Side-chain replacements in a nanobody against a head-tail adaptor protein

The surface this nanobody covers on the head-tail adaptor protein from Pseudomonadota is mostly beta strand, with exposed hydrophobic side chains beside charged ones. It also takes in a helical stretch and the N-terminal loop. All structures and outcomes here are computed, and none comes from a laboratory measurement.

Target sequence: MTTRRGAGDLRHRYAFDKRVNVNDGYGNTKGGWEQQFNVRAGVIHLRGGEDVMAGRLSGRHTQVVFVRASSLTKQVSTDWRVRDVRSGEFVDGIWRGPTFNIRDITLTNDVAWLDFLVQSGGPD

Starting nanobody: QLQLVESGGGLVQAGGSLRLSCTASGSSDYMGWFRQGPGKEREFVAVIISSDTNTFYVDSVKGRFTISRDNAKNTLYLQMNSLKSEDTAVYYCAAIGPGRYFADYWGKGTRVTVSS

Co-folded model of the target and the binder:
């Protein structure tokens, strides 16, 4: 069996945003996002390396994002989103940059890691 | 360095089943199946993590396809049930390379055709 993942693989920082409802001032609610935390994360692109390096990506990008399991990261559900904090910026309180929808969540057998299947490319 | 050889592709009727195999010359933390349908980009189908139980599937195959591996034989499997015409594609076995974070090793592919 091959190399286990370790702290050295956590080379990104990802923010985890919870979907929330925001009052619109008229008694209605609308969808929004509230950052709950950010943590170091590892990323595995589910694409060929040549395609990633050559910029030949189209449509949705699918990744596995992994983080240490903790009381913070275990609260995440599939209706949250994630984003690499260095991939964009806030403009007037609104994130401008890529976001990824969480499609699935798996805790590893040794309970040390959480793996998130995430996908980008849509306005959500 | 890592060599991957797929087998098990063929022609099958819609609603049928097919099992793909991929024999690897070594092991990798992440192995998976990708496919490329006619006129489409290559897409992720399923991935399995080396610690044995962590699997992920594209939504369109969830509940129908099962990825598994036999570590003693360095063999990856994809059990495909309830096949649909949209599953017609060349299926590629893939693995991540040392120190890299994405699939760097590919097989040559095995063709699956689902007839209506």
């Amino acid at each position: 069996m091959t190399t286990r993942r370790g702290a050295g693989d956590l080379r990104h920082r990802y923010a985890f945003d919870k979907r929330v409802n925001v009052n619109d001032g008229y008694g209605n609610t609308k969808g929004g996002w509230e950052q709950q935390f950010n943590v170091r994360a590892g990323v595995i692109h589910l694409r060929g390396g040549e395609d990633v390096m050559a910029g030949r990506l189209s449509g949705r990008h699918t990744q596995v994002v992994f983080v240490r399991a903790s009381s913070l990261t275990k609260q995440v559900s599939t209706d949250w989103r994630v984003r690499d904090v260095r991939s964009g910026e806030f403009v007037d309180g609104i994130w401008r940059g890529p976001t990824f929808n969480i499609r699935d969540i798996t805790l590893t057998n040794d309970v040390a890691w959480l793996d998130f299947l995430v996908q980008s490319g849509g306005p959500d | 360095q890592l060599q991957l050889v797929e087998s098990g592709g063929g022609l099958v009727q819609a609603g049928g089943s097919l099992r793909l195999s991929c024999t690897a010359s070594g092991s990798s933390d992440y192995m998976g199946w990708f496919r490329q349908g006619p006129g489409k980009e290559r897409e992720f189908v399923a991935v399995i993590i080396s610690s044995d139980t962590n699997t992920f599937y594209v939504d369109s195959v969830k509940g129908r396809f099962t990825i598994s591996r036999d570590n003693a034989k360095n063999t990856l499997y994809l059990q495909m049930n309830s096949l649909k015409s949209e599953d017609t594609a060349v299926y590629y076995c893939a693995a991540i390379g040392p120190g890299r974070y994405f699939a760097d090793y590919w097989g040559k592919g095995t063709r699956v055709t689902v007839s209506s």

Numbering runs sequentially along each chain rather than by an antibody scheme. At the start, binder framework residues F34, F44 and V47 gather around target L46, while binder D59 and K62 form salt bridges with target R103 and D104. Every replacement is in the binder, and each mutant is compared with the parent sequence, meaning the best design so far.

Re: N54Y with F56Y, this mutant is predicted to bind the target more loosely. In the binder's CDR2 region, N54 hydrogen bonds to target D115, and F56 lies across target V64, D104, T106, D115 and L117. The mutant cannot be placed reliably, so its contacts are unknown. Extra bulk at either position could spoil the fit against the strands, and neither replacement is kept.

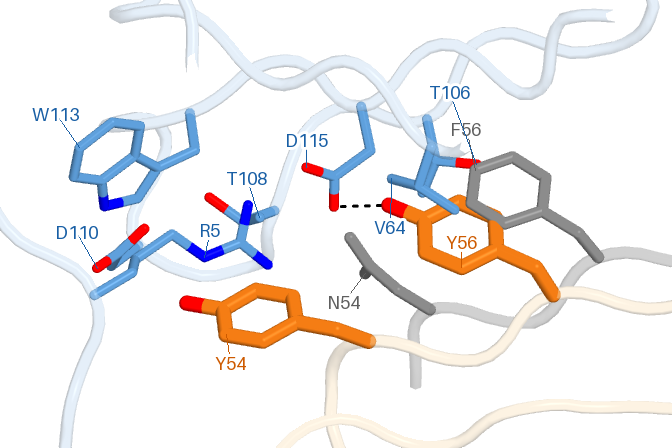
N54Y and F56Y, with old side chains gray, new ones orange, and target residues including V64, T106 and D115 blue. Only one of the repeated predictions is pictured each time, with dashes for its possible hydrogen bonds; the text follows the consensus of the predictions, so the two can differ.

T53G probably leaves the binder holding the target more tightly, going by the prediction. The CDR2 threonine hydrogen bonds to target N109. Glycine makes no lasting contact itself, but neighboring binder D52 gains a backbone hydrogen bond with that asparagine, and binder F102 gains contact with target V52. My reading is that glycine's backbone freedom lets the loop settle more comfortably. T53G joins the parent sequence.

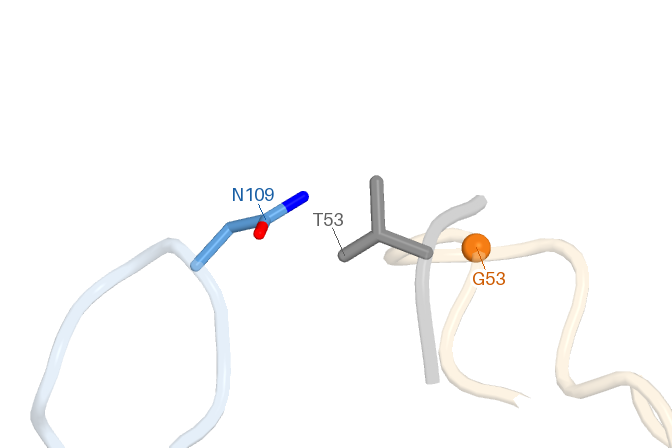
T53G beside target N109.

The computed outcome of F102E is a large loss in target engagement. F102, in CDR3, rests against G49, V52 and M53 of the target's helix. No dependable arrangement emerges for the glutamate mutant, but putting a carboxylate on that nonpolar patch would plausibly sacrifice packing and add the cost of stripping water from a charge. Phenylalanine stays.

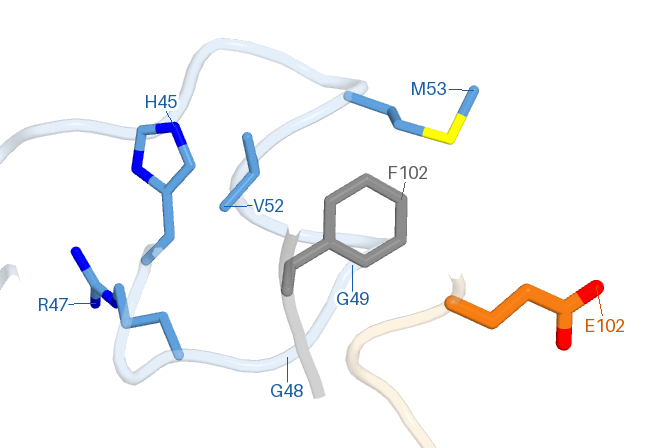
F102E laid onto the parent's pose, near target G49, V52 and M53.

As for I49S with F102G, the model has this mutant binding far more loosely. Binder I49, at the start of CDR2, only grazes target R5 and D115, whereas binder F102 covers the helix patch. Losing the ring is the more obvious suspect, though with both side chains shrinking and no trustworthy pose, this mutant cannot separate the effects. Both are dropped.

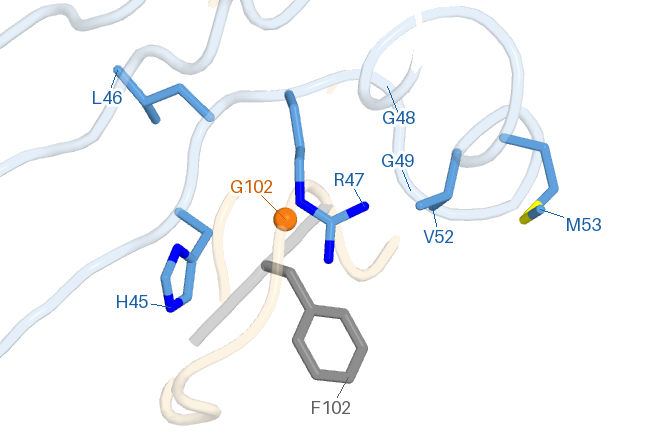
F102G with target H45, R47, G49, V52 and M53.

A103I likely tightens the binder's hold, according to the model. The CDR3 alanine makes backbone-to-backbone hydrogen bonds with target R47 and G49. Isoleucine keeps them and adds packing against target R47, so the benefit may come from covering more surface without disturbing the backbone pairing. Elsewhere, binder Y30 reaches target V64 and binder S51 hydrogen bonds to target R5. A103I is carried forward alongside T53G.

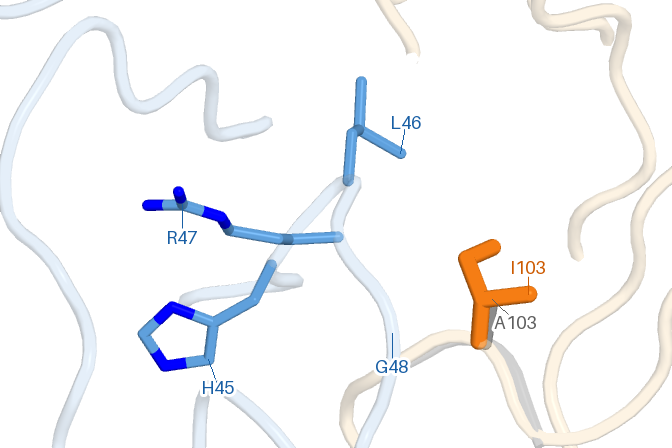
A103I alongside target H45, L46, R47 and G48.

For P98G with I103T, the predicted result is a large loss. In CDR3, P98 merely brushes target M1, and glycine has no stable contact. Threonine at 103 loses both the backbone hydrogen bonds and the packing, and only skims target R47 and G48. A smaller, more polar side chain at 103, a floppier loop without proline, or both could be responsible. The parent sequence stands.

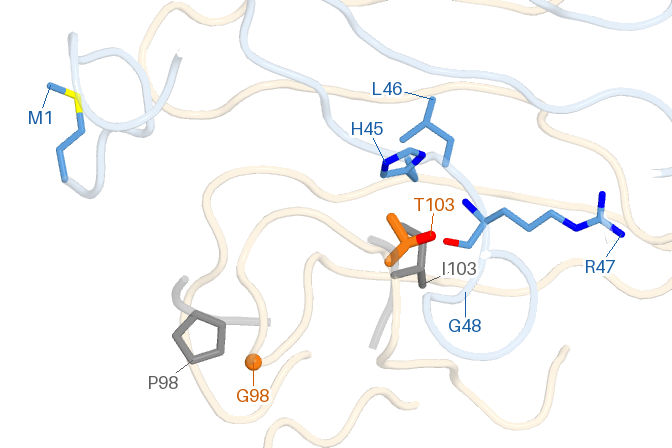
P98G and I103T with target M1, L46, R47 and G48.

Re: S51E, expect this mutant to bind about as well as the parent sequence. The CDR2 serine's hydrogen bond to target R5 becomes a salt bridge, and the glutamate also touches and hydrogen bonds to target T3. However, it sits near the like charge of target D110. Repulsion and desolvation may cancel what the new contacts offer, and S51E is not kept.

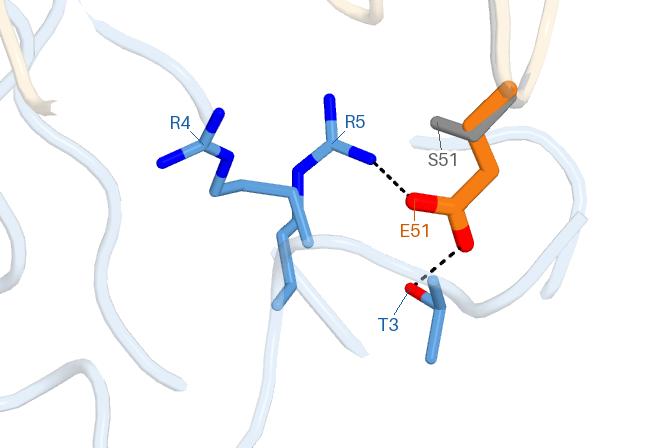
S51E near target T3, R4 and R5.

S50N probably leaves modelled binding about where it is. Neither serine nor asparagine at this CDR2 position holds a consistent contact with the target. Binder Y30 loses target V64 and binder S51 loses its hydrogen bond to target R5, which suggests that those particular contacts count for little. The parent sequence keeps serine.

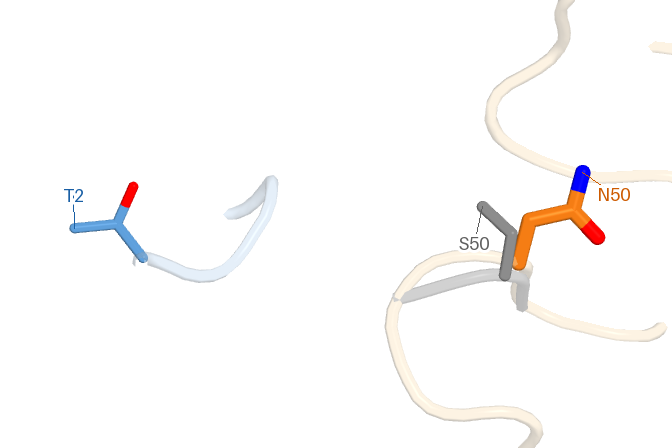
S50N with target T2.

The predicted effect of S27V on engagement is essentially nil. This CDR1 serine lightly touches target M1, and valine packs against it more fully. The end of a chain is often mobile, so a little hydrophobic contact there may be worth very little. S27V is set aside.

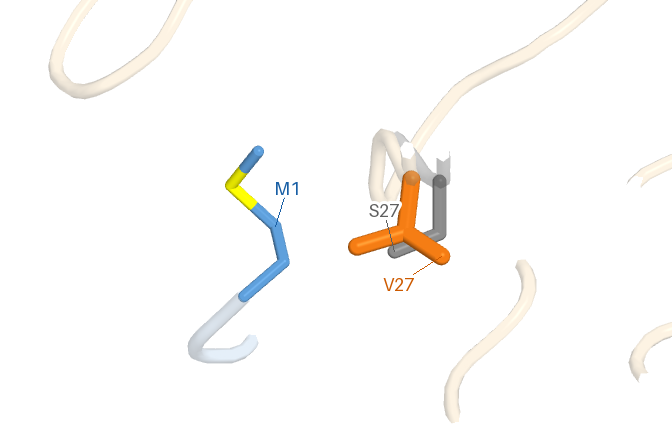
S27V next to target M1.

With I96L, the binder is predicted to hold the target much as the parent sequence does. At the base of CDR3, isoleucine makes glancing contact with target T3 and I44, while leucine settles against target I44. Moving the branch point makes for closer contact, but apparently too little to matter by itself. The parent sequence is unchanged.

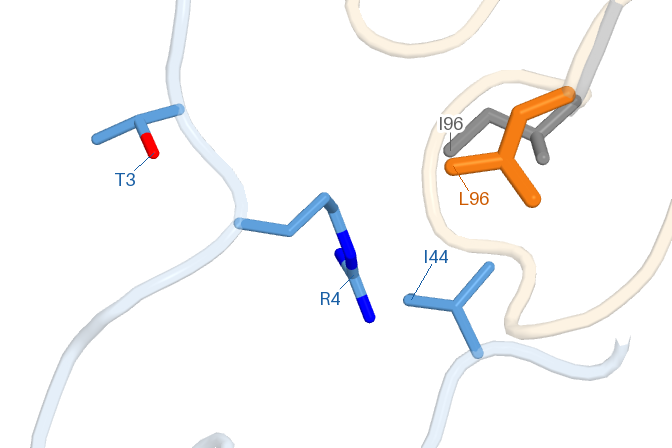
I96L near target T3, R4 and I44.

P98H most likely leaves the binder just as tightly bound in the model. Proline's faint contact with target M1 disappears, and histidine finds no regular partner. Position 98 evidently does not require proline, which points toward I103T in the earlier pair, although glycine could loosen the loop in a way histidine does not. P98H is not adopted.

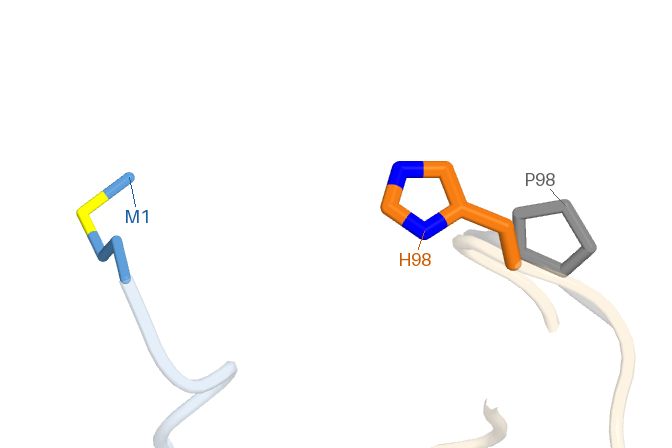
P98H with target M1.

The outcome of Y101W with I103W is a large drop in predicted binding. In CDR3, Y101 hydrogen bonds to target D9 and pairs its backbone with target H45. W101 lies against target D9, I44 and F66 without those bonds. Binder W103 moves onto target I44 and L46 and bonds to the backbone of target H45, giving up the pairing with target R47 and G49. Binder V47 also loses target L46. I infer that the bulky rings together push CDR3 out of register, and both are rejected.

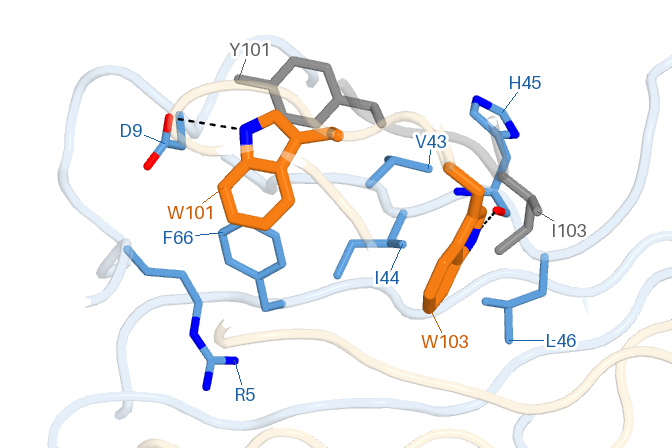
Y101W and I103W among target D9, I44, H45, L46 and F66.

Re: I49W with Y101R, the prediction is looser binding. Tryptophan turns the marginal contacts of binder I49 into packing against target R5 and I44. Arginine keeps the backbone pairing with target H45 and forms a salt bridge with target D9. Those local contacts look reasonable and do not explain the loss, though the salt bridge from binder D59 to target R103 disappears. The pair is not carried forward.

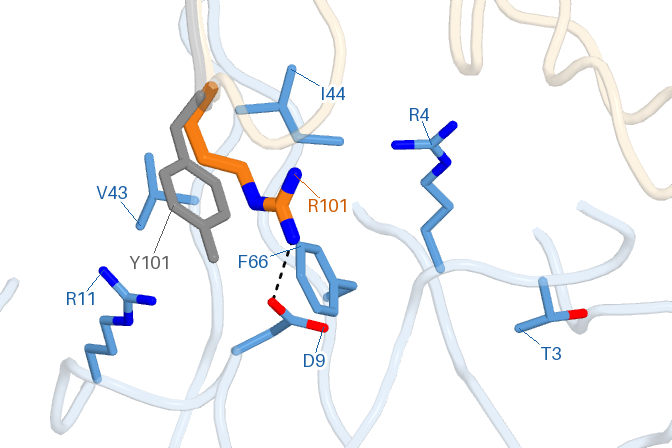
Y101R near target D9, R11, V43 and I44.

D29H probably weakens the binder's hold, as modelled. The CDR1 aspartate lies loosely along target T2, T3 and R4, while histidine leans on target M1. Removing a negative charge near the target's arginine-bearing N-terminus may cost some attraction. Contacts from binder Y30 and S51 also go, but S50N sheds the same ones without penalty. Aspartate stays.

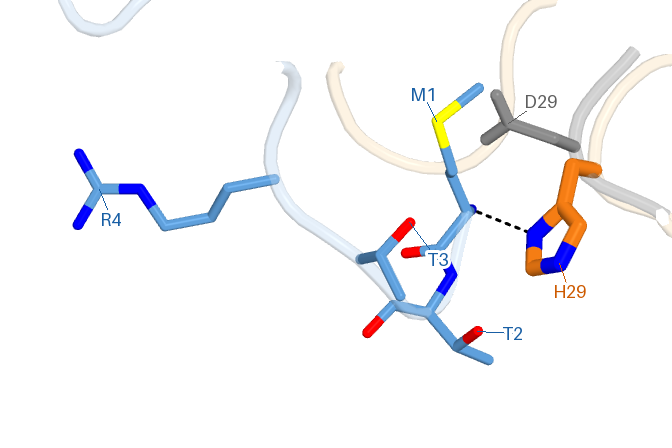
D29H beside target M1, T2, T3 and R4.

For Y101N, computed engagement shows no real change. Asparagine gives up the tyrosine's contacts with target D9 and R11, but still touches target I44, keeps the backbone pairing with target H45, and adds a hydrogen bond to the backbone of target V43. An aromatic ring seems dispensable here if a smaller polar residue can engage the strand. The parent sequence retains tyrosine.

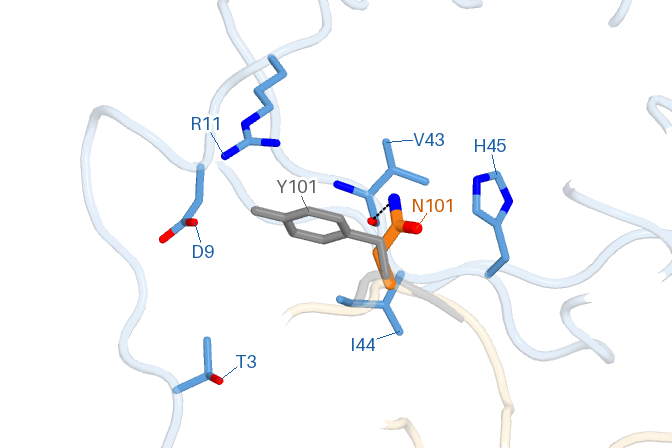
Y101N with target D9, V43, I44 and H45.

As for F102G alone, this mutant is expected to bind far more loosely. Packing against target G49, V52 and M53 gives way to slight contact with target H45, R47 and G49. Binder Y101 picks up target M53 while losing target R11 and its hydrogen bond to target D9. Removing the ring is therefore enough for a large loss without I49S, and together with F102E this argues that the helix needs hydrophobic cover. F102 remains.

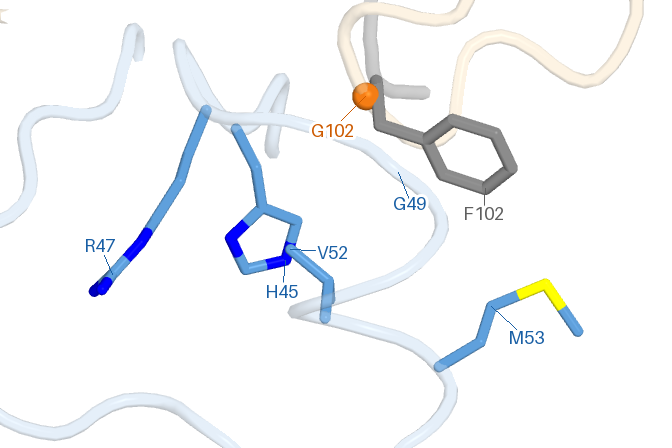
F102G facing target G49, V52 and M53.

I49W with I96L probably leaves the binder more tightly bound, by the model's account. Both isoleucines barely reach the target. Binder W49 now lies against target R5, I44 and F66 and hydrogen bonds to target D115, while binder L96 meets target I44. An indole suits this mixed patch because it offers a broad nonpolar face and an NH donor. Since I96L alone is neutral, tryptophan seems to make the difference, though it may need the leucine. The earlier loss with I49W could thus reflect Y101R or the absence of L96. Both replacements enter the parent sequence.

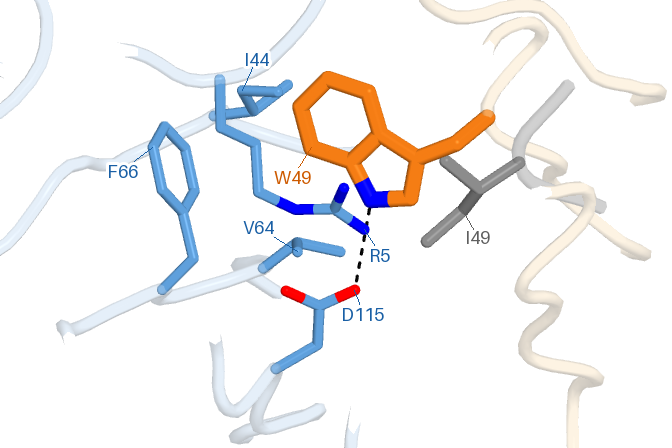
I49W among target R5, I44, V64, F66 and D115.

The modelled outcome of Y30W is a large loss. The CDR1 tyrosine sits on target I44 and V64, whereas tryptophan contacts target I44 and L46. Binder S51, F56 and Y101 also lose touch with target R4, I105 and H12, respectively. With binder W49 and L96 already on target I44, another large ring may crowd the site and shift the interface. Tyrosine stays.

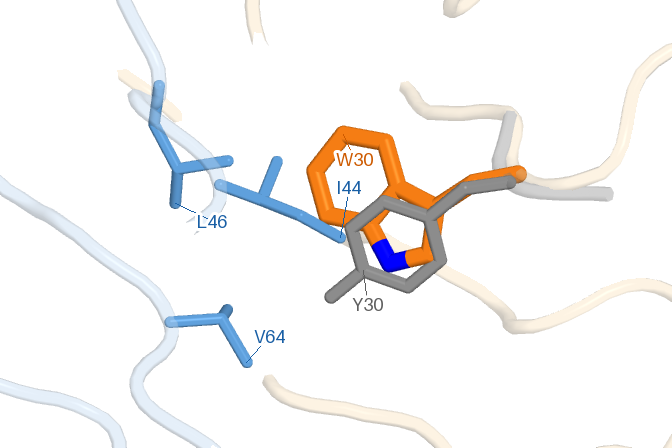
Y30W against target I44, L46 and V64.

Re: W49S with F56Y, predicted binding is far looser. Serine keeps none of the tryptophan's contacts. Binder F56 spreads over target V64, D104 to T106 and D115 to L117, but tyrosine retains packing only with target L117 and hydrogen bonds to target D115. New hydrogen bonds from binder Y30 and Y101 apparently cannot make up for so much lost packing. Neither replacement is tested alone, so the blame cannot be divided, and neither is kept.

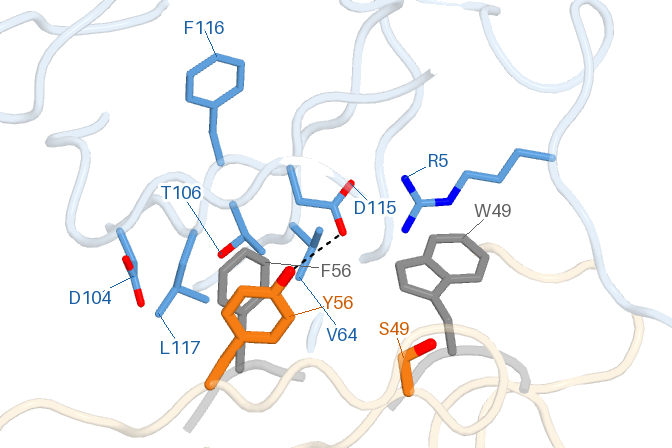
W49S and F56Y with target R5, V64, T106, D115 and L117.

The best design of the series carries I49W, T53G, I96L and A103I. It ranks far above the start in predicted binding, and its interface is modelled with confidence.

Final sequence: QLQLVESGGGLVQAGGSLRLSCTASGSSDYMGWFRQGPGKEREFVAVIWSSDGNTFYVDSVKGRFTISRDNAKNTLYLQMNSLKSEDTAVYYCAALGPGRYFIDYWGKGTRVTVSS

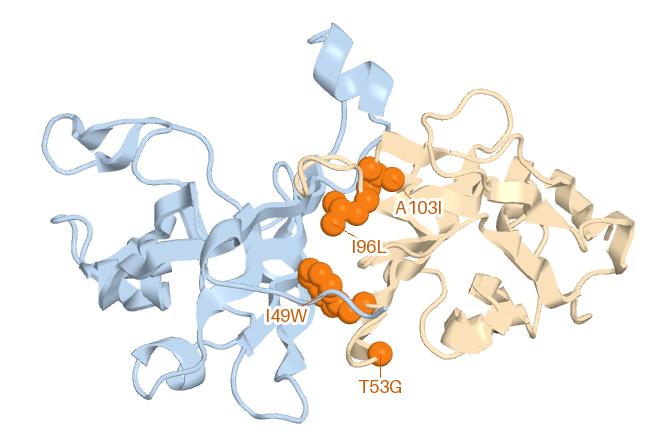
The whole final complex, with the target pale blue, the binder pale orange and the side chains that differ from the start as orange spheres.

Against this target, the predictions favor well-fitted hydrophobic cover of the strands and helix. On the binder, that means phenylalanine at 102 against the helix, tryptophan at 49 reaching target I44, F66 and D115, and tyrosine at 30 on target I44 and V64, with leucine at 96 alongside. Binder F56 spans the strands, and both mutants with tyrosine there fare worse, though each carries another replacement. Binder F34, F44 and V47 surround target L46, and binder D52, D59, K62 and R100 form salt bridges, but none of these is varied.

The predictions also favor glycine at binder position 53, aspartate over histidine at 29, and isoleucine at 103, with tyrosine or asparagine at 101 pairing its backbone with target H45. The single replacements at binder positions 27, 50, 51 and 98 make little difference. The changes to avoid, as modelled, are glycine or glutamate at 102, tryptophan at 30, tryptophans at 101 and 103 together, and combinations that shrink the side chain at 49 or 103.